# Fitting a minibinder to an alanine-rich helix and a strand edge

How does a protein grip a surface that offers so little to hold? This site, on a helix-turn-helix protein from Pseudacidovorax, combines a helical face rich in alanine with the edge of a strand. One presents small methyl groups, and the other mixes greasy side chains with polar backbone.

The target, possibly one domain of the full protein: MAQGKRISTDIGDDALHTIQTLGAAAKAARLAAGEGQAAAAARLGVHVQTIGRIESGEPGVSVGHMVGLLALYGIGVQPQPPQDR

The starting minibinder: SNAPILLEMSEETALKILDVLVAPGGPGAIARAESVLAAVESSPPDEVDLSKASGLPPAYAFRIRPEGGKMRRLKRLMRRRLRRRIRELRRAQ

Modelled complex:
Amino acid sequence: MAQGKRISTDIGDDALHTIQTLGAAAKAARLAAGEGQAAAAARLGVHVQTIGRIESGEPGVSVGHMVGLLALYGIGVQPQPPQDR
Amino acid sequence: SNAPILLEMSEETALKILDVLVAPGGPGAIARAESVLAAVESSPPDEVDLSKASGLPPAYAFRIRPEGGKMRRLKRLMRRRLRRRIRELRRAQ
């Protein structure tokens, strides 16, 4: 994962799924609030393209921006300890 | 080891997100809403687990817990909204 604008190497299905899940929740929350991507970007202090990347679950997005976007809409991510499942 | 992510939010936010998830009409909309309803009904007592909803894209496989712990009330409200939405979708066919 050392370089390039788009990875061609699988980062692992679990990690990708997690990123995509958080992005989808953020998108649903933004839409639920009736807010456009540009408005969310202004509130978070990022470019609008960053909102799009977060919501689509691109694996290179900042965790801080992801959590911050969720927090704009009052959504907390709860740590889940590993368990046998 | 792939536990779905748990998200905490207000009851109001959870219901609004639910509405967004089942708002689109068109092909597959009834199946999607029905799968979300089934997921709510089969979820453990302390959460709503959307990972069980086969009609949603896999990215929506997260769990919801309401702030303040009123999960039974949230599930009752979700079921009512989903049943209403399913009726609306069927009438639009």

All structures and binding effects here are computed rather than measured. In the starting model, binder residues 6 to 9 run alongside target Ile75 to Gln78, while the binder's first helix and its loop around residue 60 cover the helical face. Each mutant is compared with the parent, the best design so far, and a mutation is carried forward only when it makes a new parent.

## Along the helical face

The first mutation is Ala61 to Leu, at a binder loop residue that grazes target His17 and Thr21. With this change, binding is predicted to weaken. The leucine finds no steady contact, so its bulk probably has nowhere useful to go.

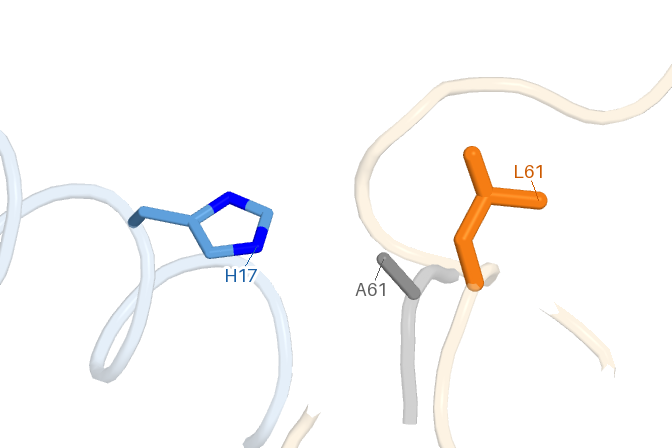
Ala61 to Leu near target His17, with the old side chain gray, the new one orange and the target's residues blue. These views use one predicted model apiece and draw its polar contacts as dashes; the text follows the consensus of the predictions, so the two can differ.

Lys16 to His changes a residue on the binder's first helix that just brushes target Ala32. This mutant is expected to bind more loosely than the parent. Histidine does rest against Ala32, so the contacts do not explain the loss.

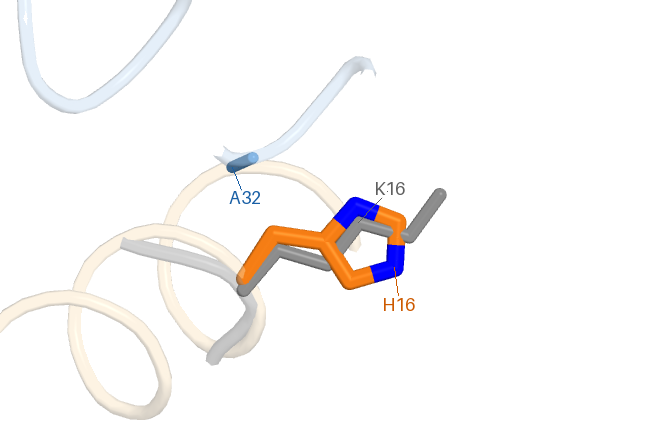
Lys16 to His beside target Ala32.

Ala59 to Glu alters a binder loop residue that lies against target Gln20 and hydrogen-bonds through its backbone to Thr21. Predicted affinity rises sharply, and this becomes the parent. Glutamate keeps both contacts and adds target Ala24, suggesting that its longer side chain helps seat the loop in this design.

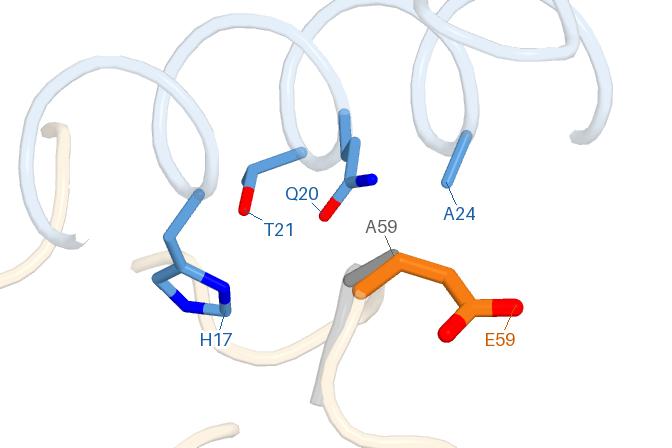
Ala59 to Glu with target His17, Gln20, Thr21 and Ala24.

## The paired strand and the loop before it

Leu7 to Val shortens a binder strand residue that sits against target Ile75 and Val77. The prediction classes it as strongly affinity-reducing. No reliable bound arrangement emerges, perhaps because valine cannot reach far enough to cover this hydrophobic patch.

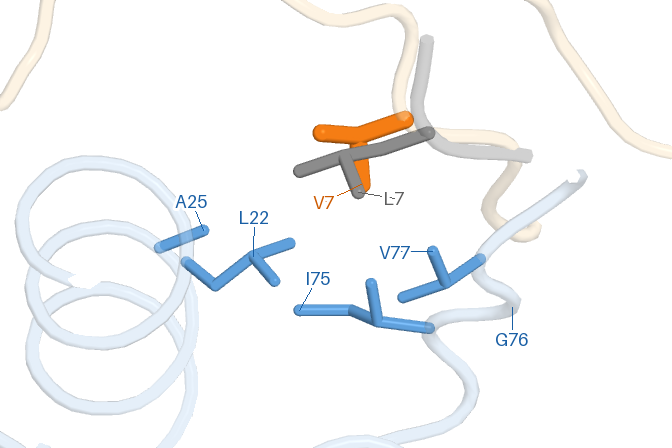
Leu7 to Val among target Leu22, Ala25, Ile75 and Val77.

Just before the binder's strand, Ile5 to Pro replaces a residue touching target Thr18 and Thr21. With this mutation, modelled binding strengthens, and Pro5 joins Glu59 in the parent. Proline nestles against target Thr21 and Leu22, and binder Thr13 gains a contact with target Ile75. The ring restricts the backbone, which may steady the entry into the strand.

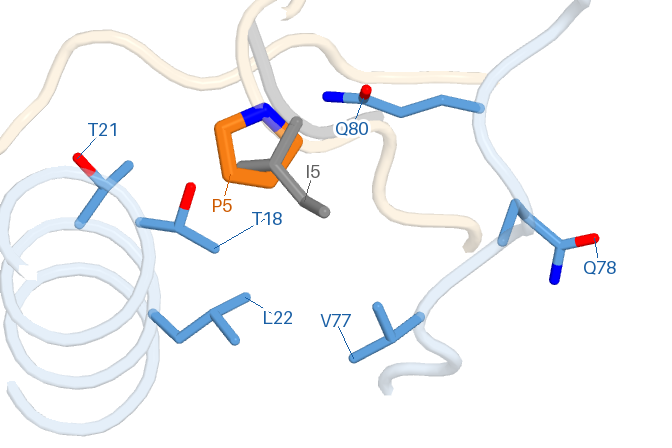
Ile5 to Pro near target Thr18, Thr21 and Leu22.

Binder Glu8 pairs backbone to backbone with target Gly76, and both touches and hydrogen-bonds to Gln78. The Glu8 to Asp mutant is expected to bind much like the parent. All these interactions survive, so the extra carbon seems unnecessary.

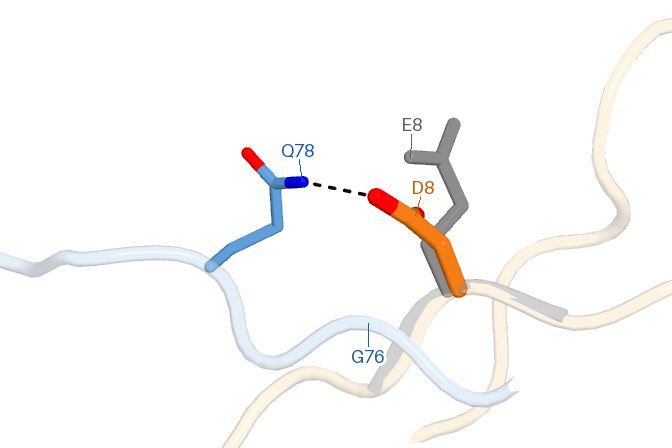
Glu8 to Asp opposite target Gly76 and Gln78.

Glu8 to Ser removes the charge from the same partner of target Gly76 and Gln78. Predicted affinity stays about level. Serine makes the same contacts, which suggests that the charge is dispensable too.

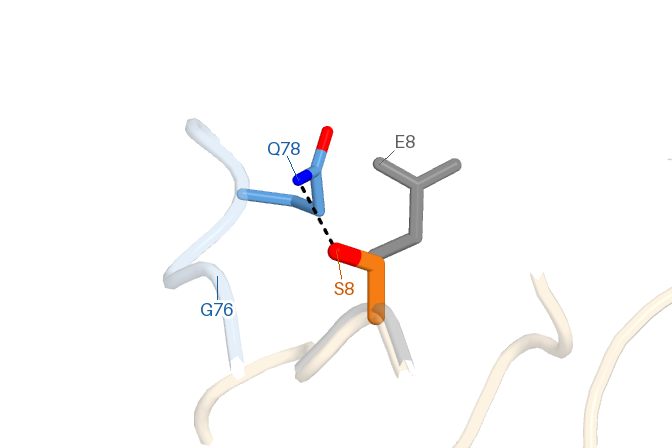
Glu8 to Ser opposite target Gly76 and Gln78.

Asn2 to Thr changes a residue near the binder's N-terminus that only skims target Gln80 in this parent. The mutation is computed to be roughly neutral. Threonine brushes target Asp14 and Thr18 instead, apparently trading one marginal contact for others.

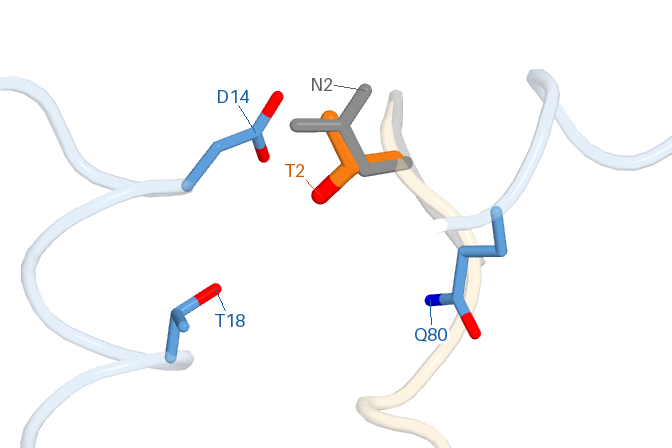
Asn2 to Thr with target Asp14, Thr18 and Gln80.

Met9 to Lys puts a positive charge where the binder's strand leans on target Ile75. With lysine in place, binding is predicted to weaken greatly. The complex can no longer be modelled with confidence. Lysine is long and flexible like methionine, but its charged tip is probably costly to hold against a hydrocarbon.

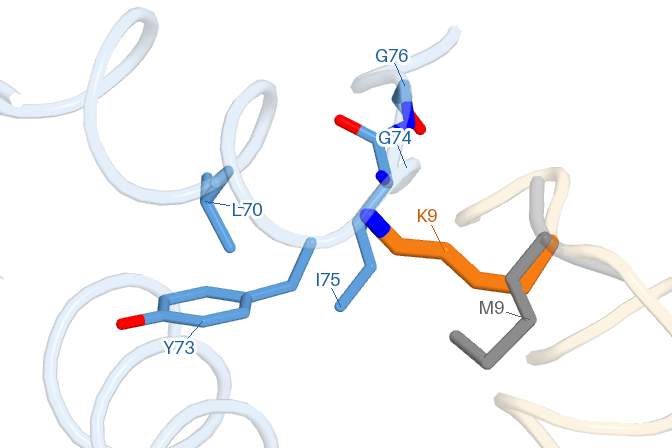
Met9 to Lys, overlaid on the parent's pose, near target Leu70, Tyr73 and Ile75.

Glu8 to Ile brings a branched, nonpolar side chain to the binder position facing target Gly76 and Gln78. This mutant is expected to bind about as tightly as the parent. The Gln78 contacts disappear, the backbone bond to Gly76 remains, and binder Pro5 picks up target Thr18. Backbone pairing looks like the main job here, though the new contact could offset a loss.

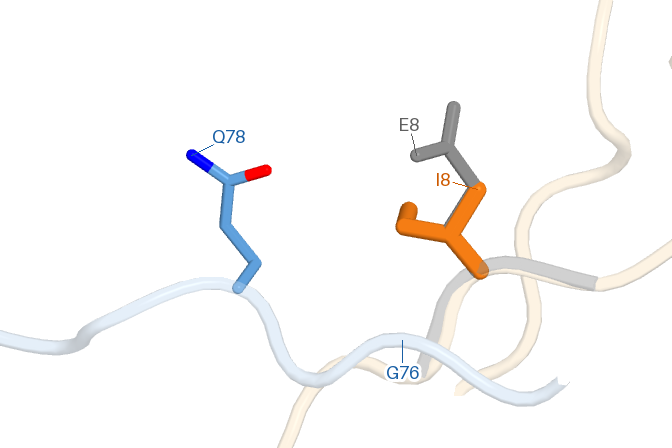
Glu8 to Ile opposite target Gly76 and Gln78.

## Between the helical face and the strand edge

Glu59 to Ala restores the binder's original residue at a position that now contacts only target Ala24. Predicted affinity stays about level, so the parent keeps Glu59. Alanine makes only glancing contact with target Gln20, Thr21 and Ala24. Given the large earlier gain, Pro5 may have made glutamate less important, but the contacts do not show how.

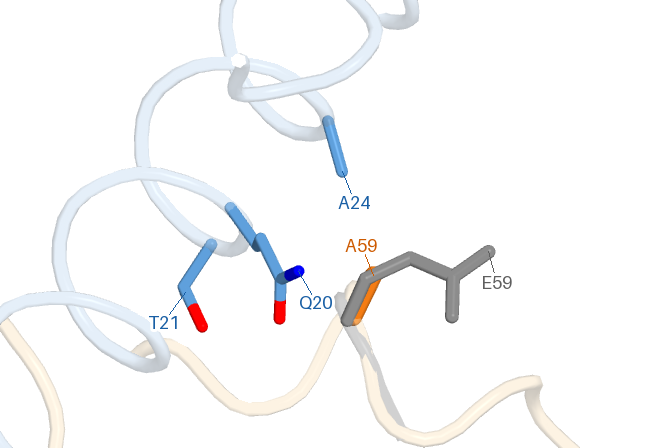
Glu59 to Ala beside target Gln20, Thr21 and Ala24.

Glu8 to Asn places a neutral amide at the binder's contact with target Gly76 and Gln78. The prediction classes it as essentially affinity-neutral. Asparagine preserves the interactions with both, again consistent with a position that relies on its backbone.

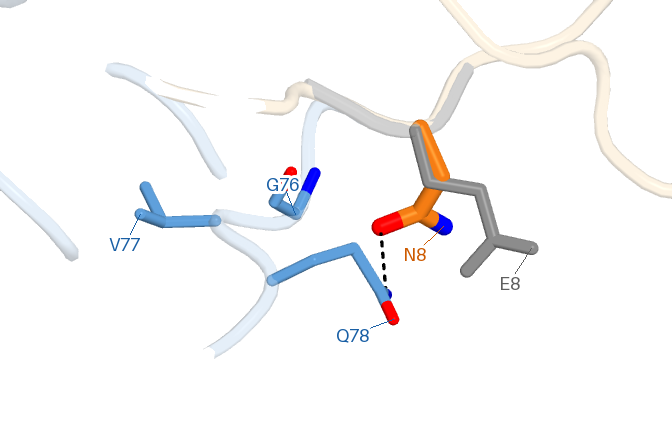
Glu8 to Asn alongside target Gly76, Val77 and Gln78.

Met9 to Asp swaps the binder methionine on target Ile75 for a short acid. When this mutation is applied, modelled binding weakens drastically. No dependable pose is found. Since both charges fare badly, the likely problem is the loss of nonpolar cover for Ile75.

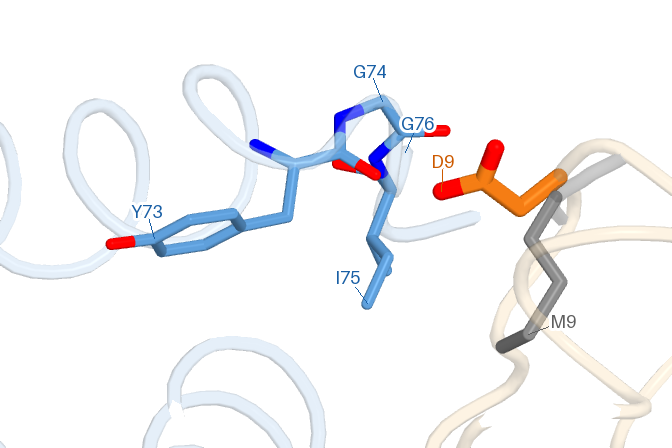
Met9 to Asp, overlaid on the parent's pose, near target Tyr73, Gly74 and Ile75.

Pro5 to Asn replaces the binder ring resting on target Thr21 and Leu22. This mutant is predicted to bind far more loosely. Asparagine hydrogen-bonds to target Thr21 and the backbone of Thr18, and touches Thr18 and Leu22, but binder Phe62 loses its contact with Thr21. The new bonds may merely replace bonds to water, while proline's rigidity is lost.

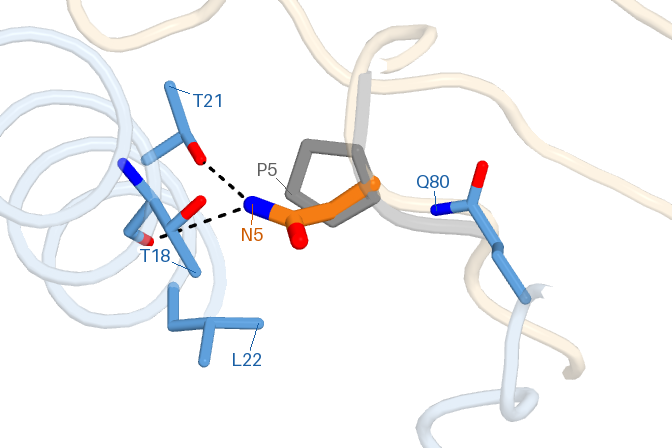
Pro5 to Asn near target Thr18, Thr21 and Leu22.

Leu7 to Met offers a longer, unbranched side chain where the binder meets target Ile75 and Val77. Computed affinity falls relative to the parent. Methionine keeps Ile75 and reaches target Leu22 and Ala25, but leaves Val77, and binder Thr13 loses Ile75. Together with the valine result, this suggests that shape matters here as well as hydrophobicity.

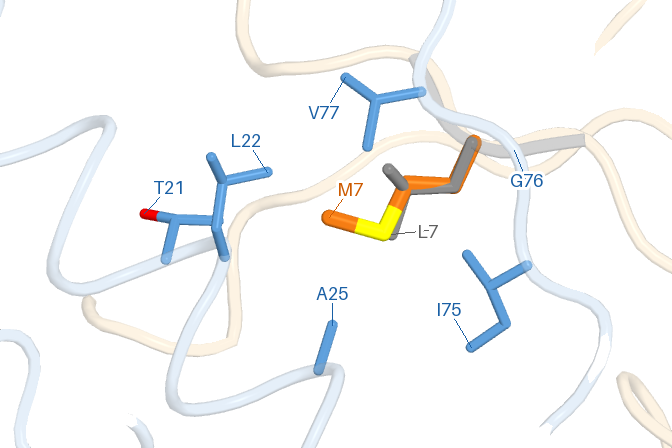
Leu7 to Met among target Leu22, Ala25, Ile75 and Val77.

## The helical face and its surroundings

Glu59 to Phe puts an aromatic ring on the binder loop where glutamate touches target Ala24. The mutation is predicted to reduce affinity. Phenylalanine settles against target His17 and Gln20 instead, perhaps because it is too bulky for the spot that glutamate and alanine can occupy.

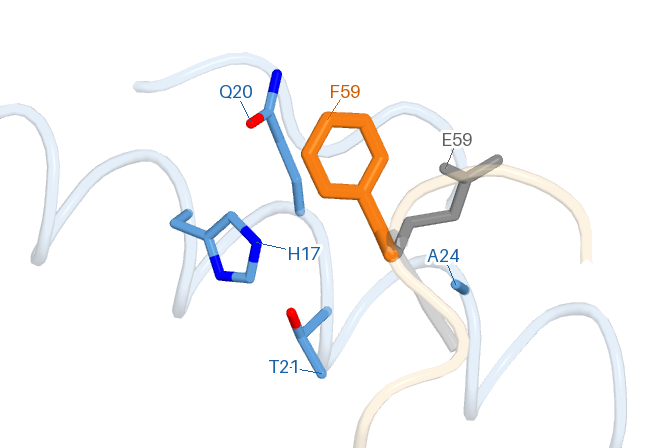
Glu59 to Phe with target His17, Gln20, Thr21 and Ala24.

Phe62 to Asp exchanges the binder ring covering target Thr21 and Ala25 for a carboxylate. With this change, binding is expected to weaken severely. The binder's placement becomes uncertain, probably because a small, charged group cannot replace a broad nonpolar surface.

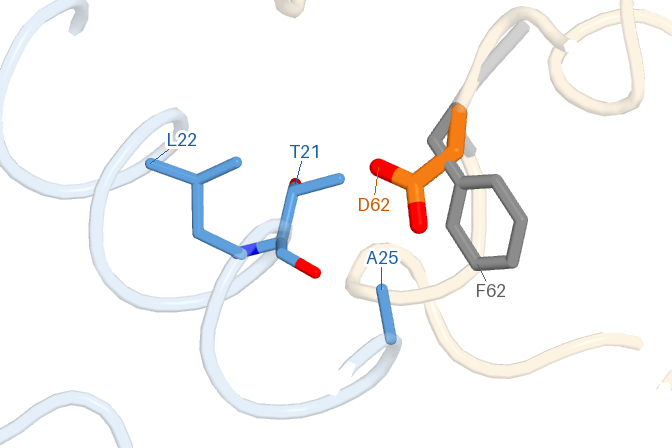
Phe62 to Asp, overlaid on the parent's pose, near target Thr21, Leu22 and Ala25.

Leu21 to Val changes a residue in the binder's first helix that scarcely reaches target Ala28. This mutant is modelled as binding much more loosely. Valine has no lasting target contact, but so small a loss hardly explains the result. Leucine may support the binder's own fold, and valine is generally less comfortable in a helix.

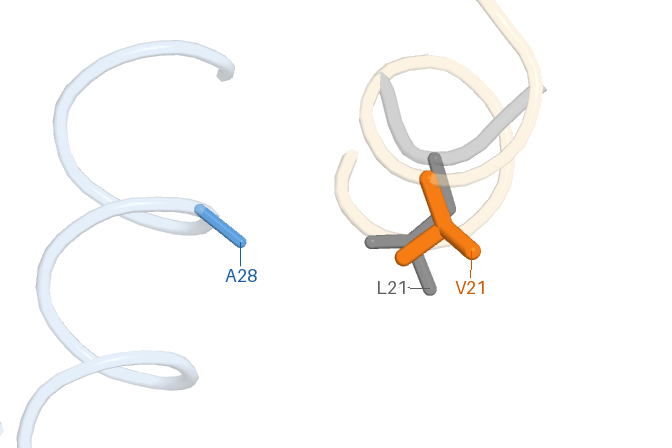
Binder Leu21 to Val near target Ala28.

Val48 to Ile adds a carbon to a binder loop residue with no stable target contact. Predicted affinity stays about level. Isoleucine makes no stable contact either, as might be expected of a conservative change away from the interface.

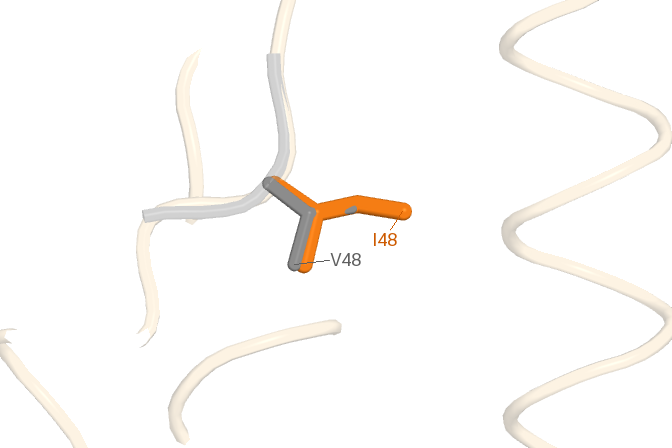
Val48 to Ile, with no target residue close enough to draw.

## The whole interface

The best design carries Ile5 to Pro and Ala59 to Glu. It has a confidently modelled interface and is predicted to bind far better than the starting design.

Its sequence: SNAPPLLEMSEETALKILDVLVAPGGPGAIARAESVLAAVESSPPDEVDLSKASGLPPEYAFRIRPEGGKMRRLKRLMRRRLRRRIRELRRAQ

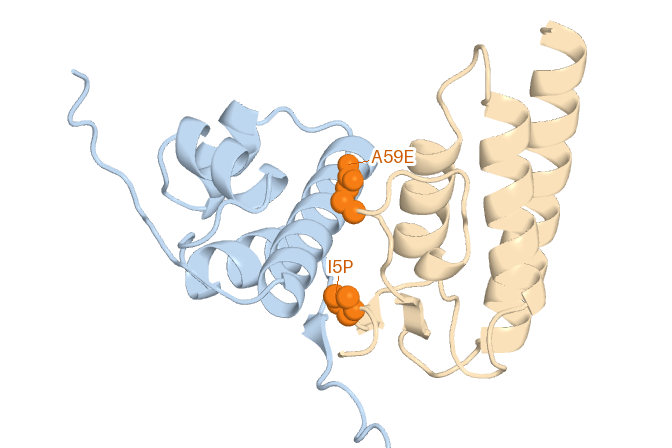
The final complex, with the target pale blue, the binder pale orange, and the side chains of binder Pro5 and Glu59 as orange spheres.

The predictions favor a binder strand that pairs through the backbones of residues 6 and 8 with target Gln78 and Gly76, supported by well-fitted nonpolar side chains. Binder position 7 prefers leucine to valine or methionine against target Ile75 and Val77, and position 9 prefers methionine to either charge. Position 8 accepts acidic, polar and nonpolar residues alike. Leading into the strand, proline is the best residue tried at position 5.

On the helical face, the favored design keeps binder Phe62 over target Thr21 and Ala25. Binder Ile17, Val20 and Tyr60 cover neighboring alanines, although their importance is untested. Binder position 59 suits glutamate, with alanine about as good once Pro5 is present, and Lys16, Leu21 and Ala61 are worth keeping despite their light contacts. The predictions argue against charge at binder positions 9 and 62, asparagine at 5, and bulky nonpolar groups at 59 and 61.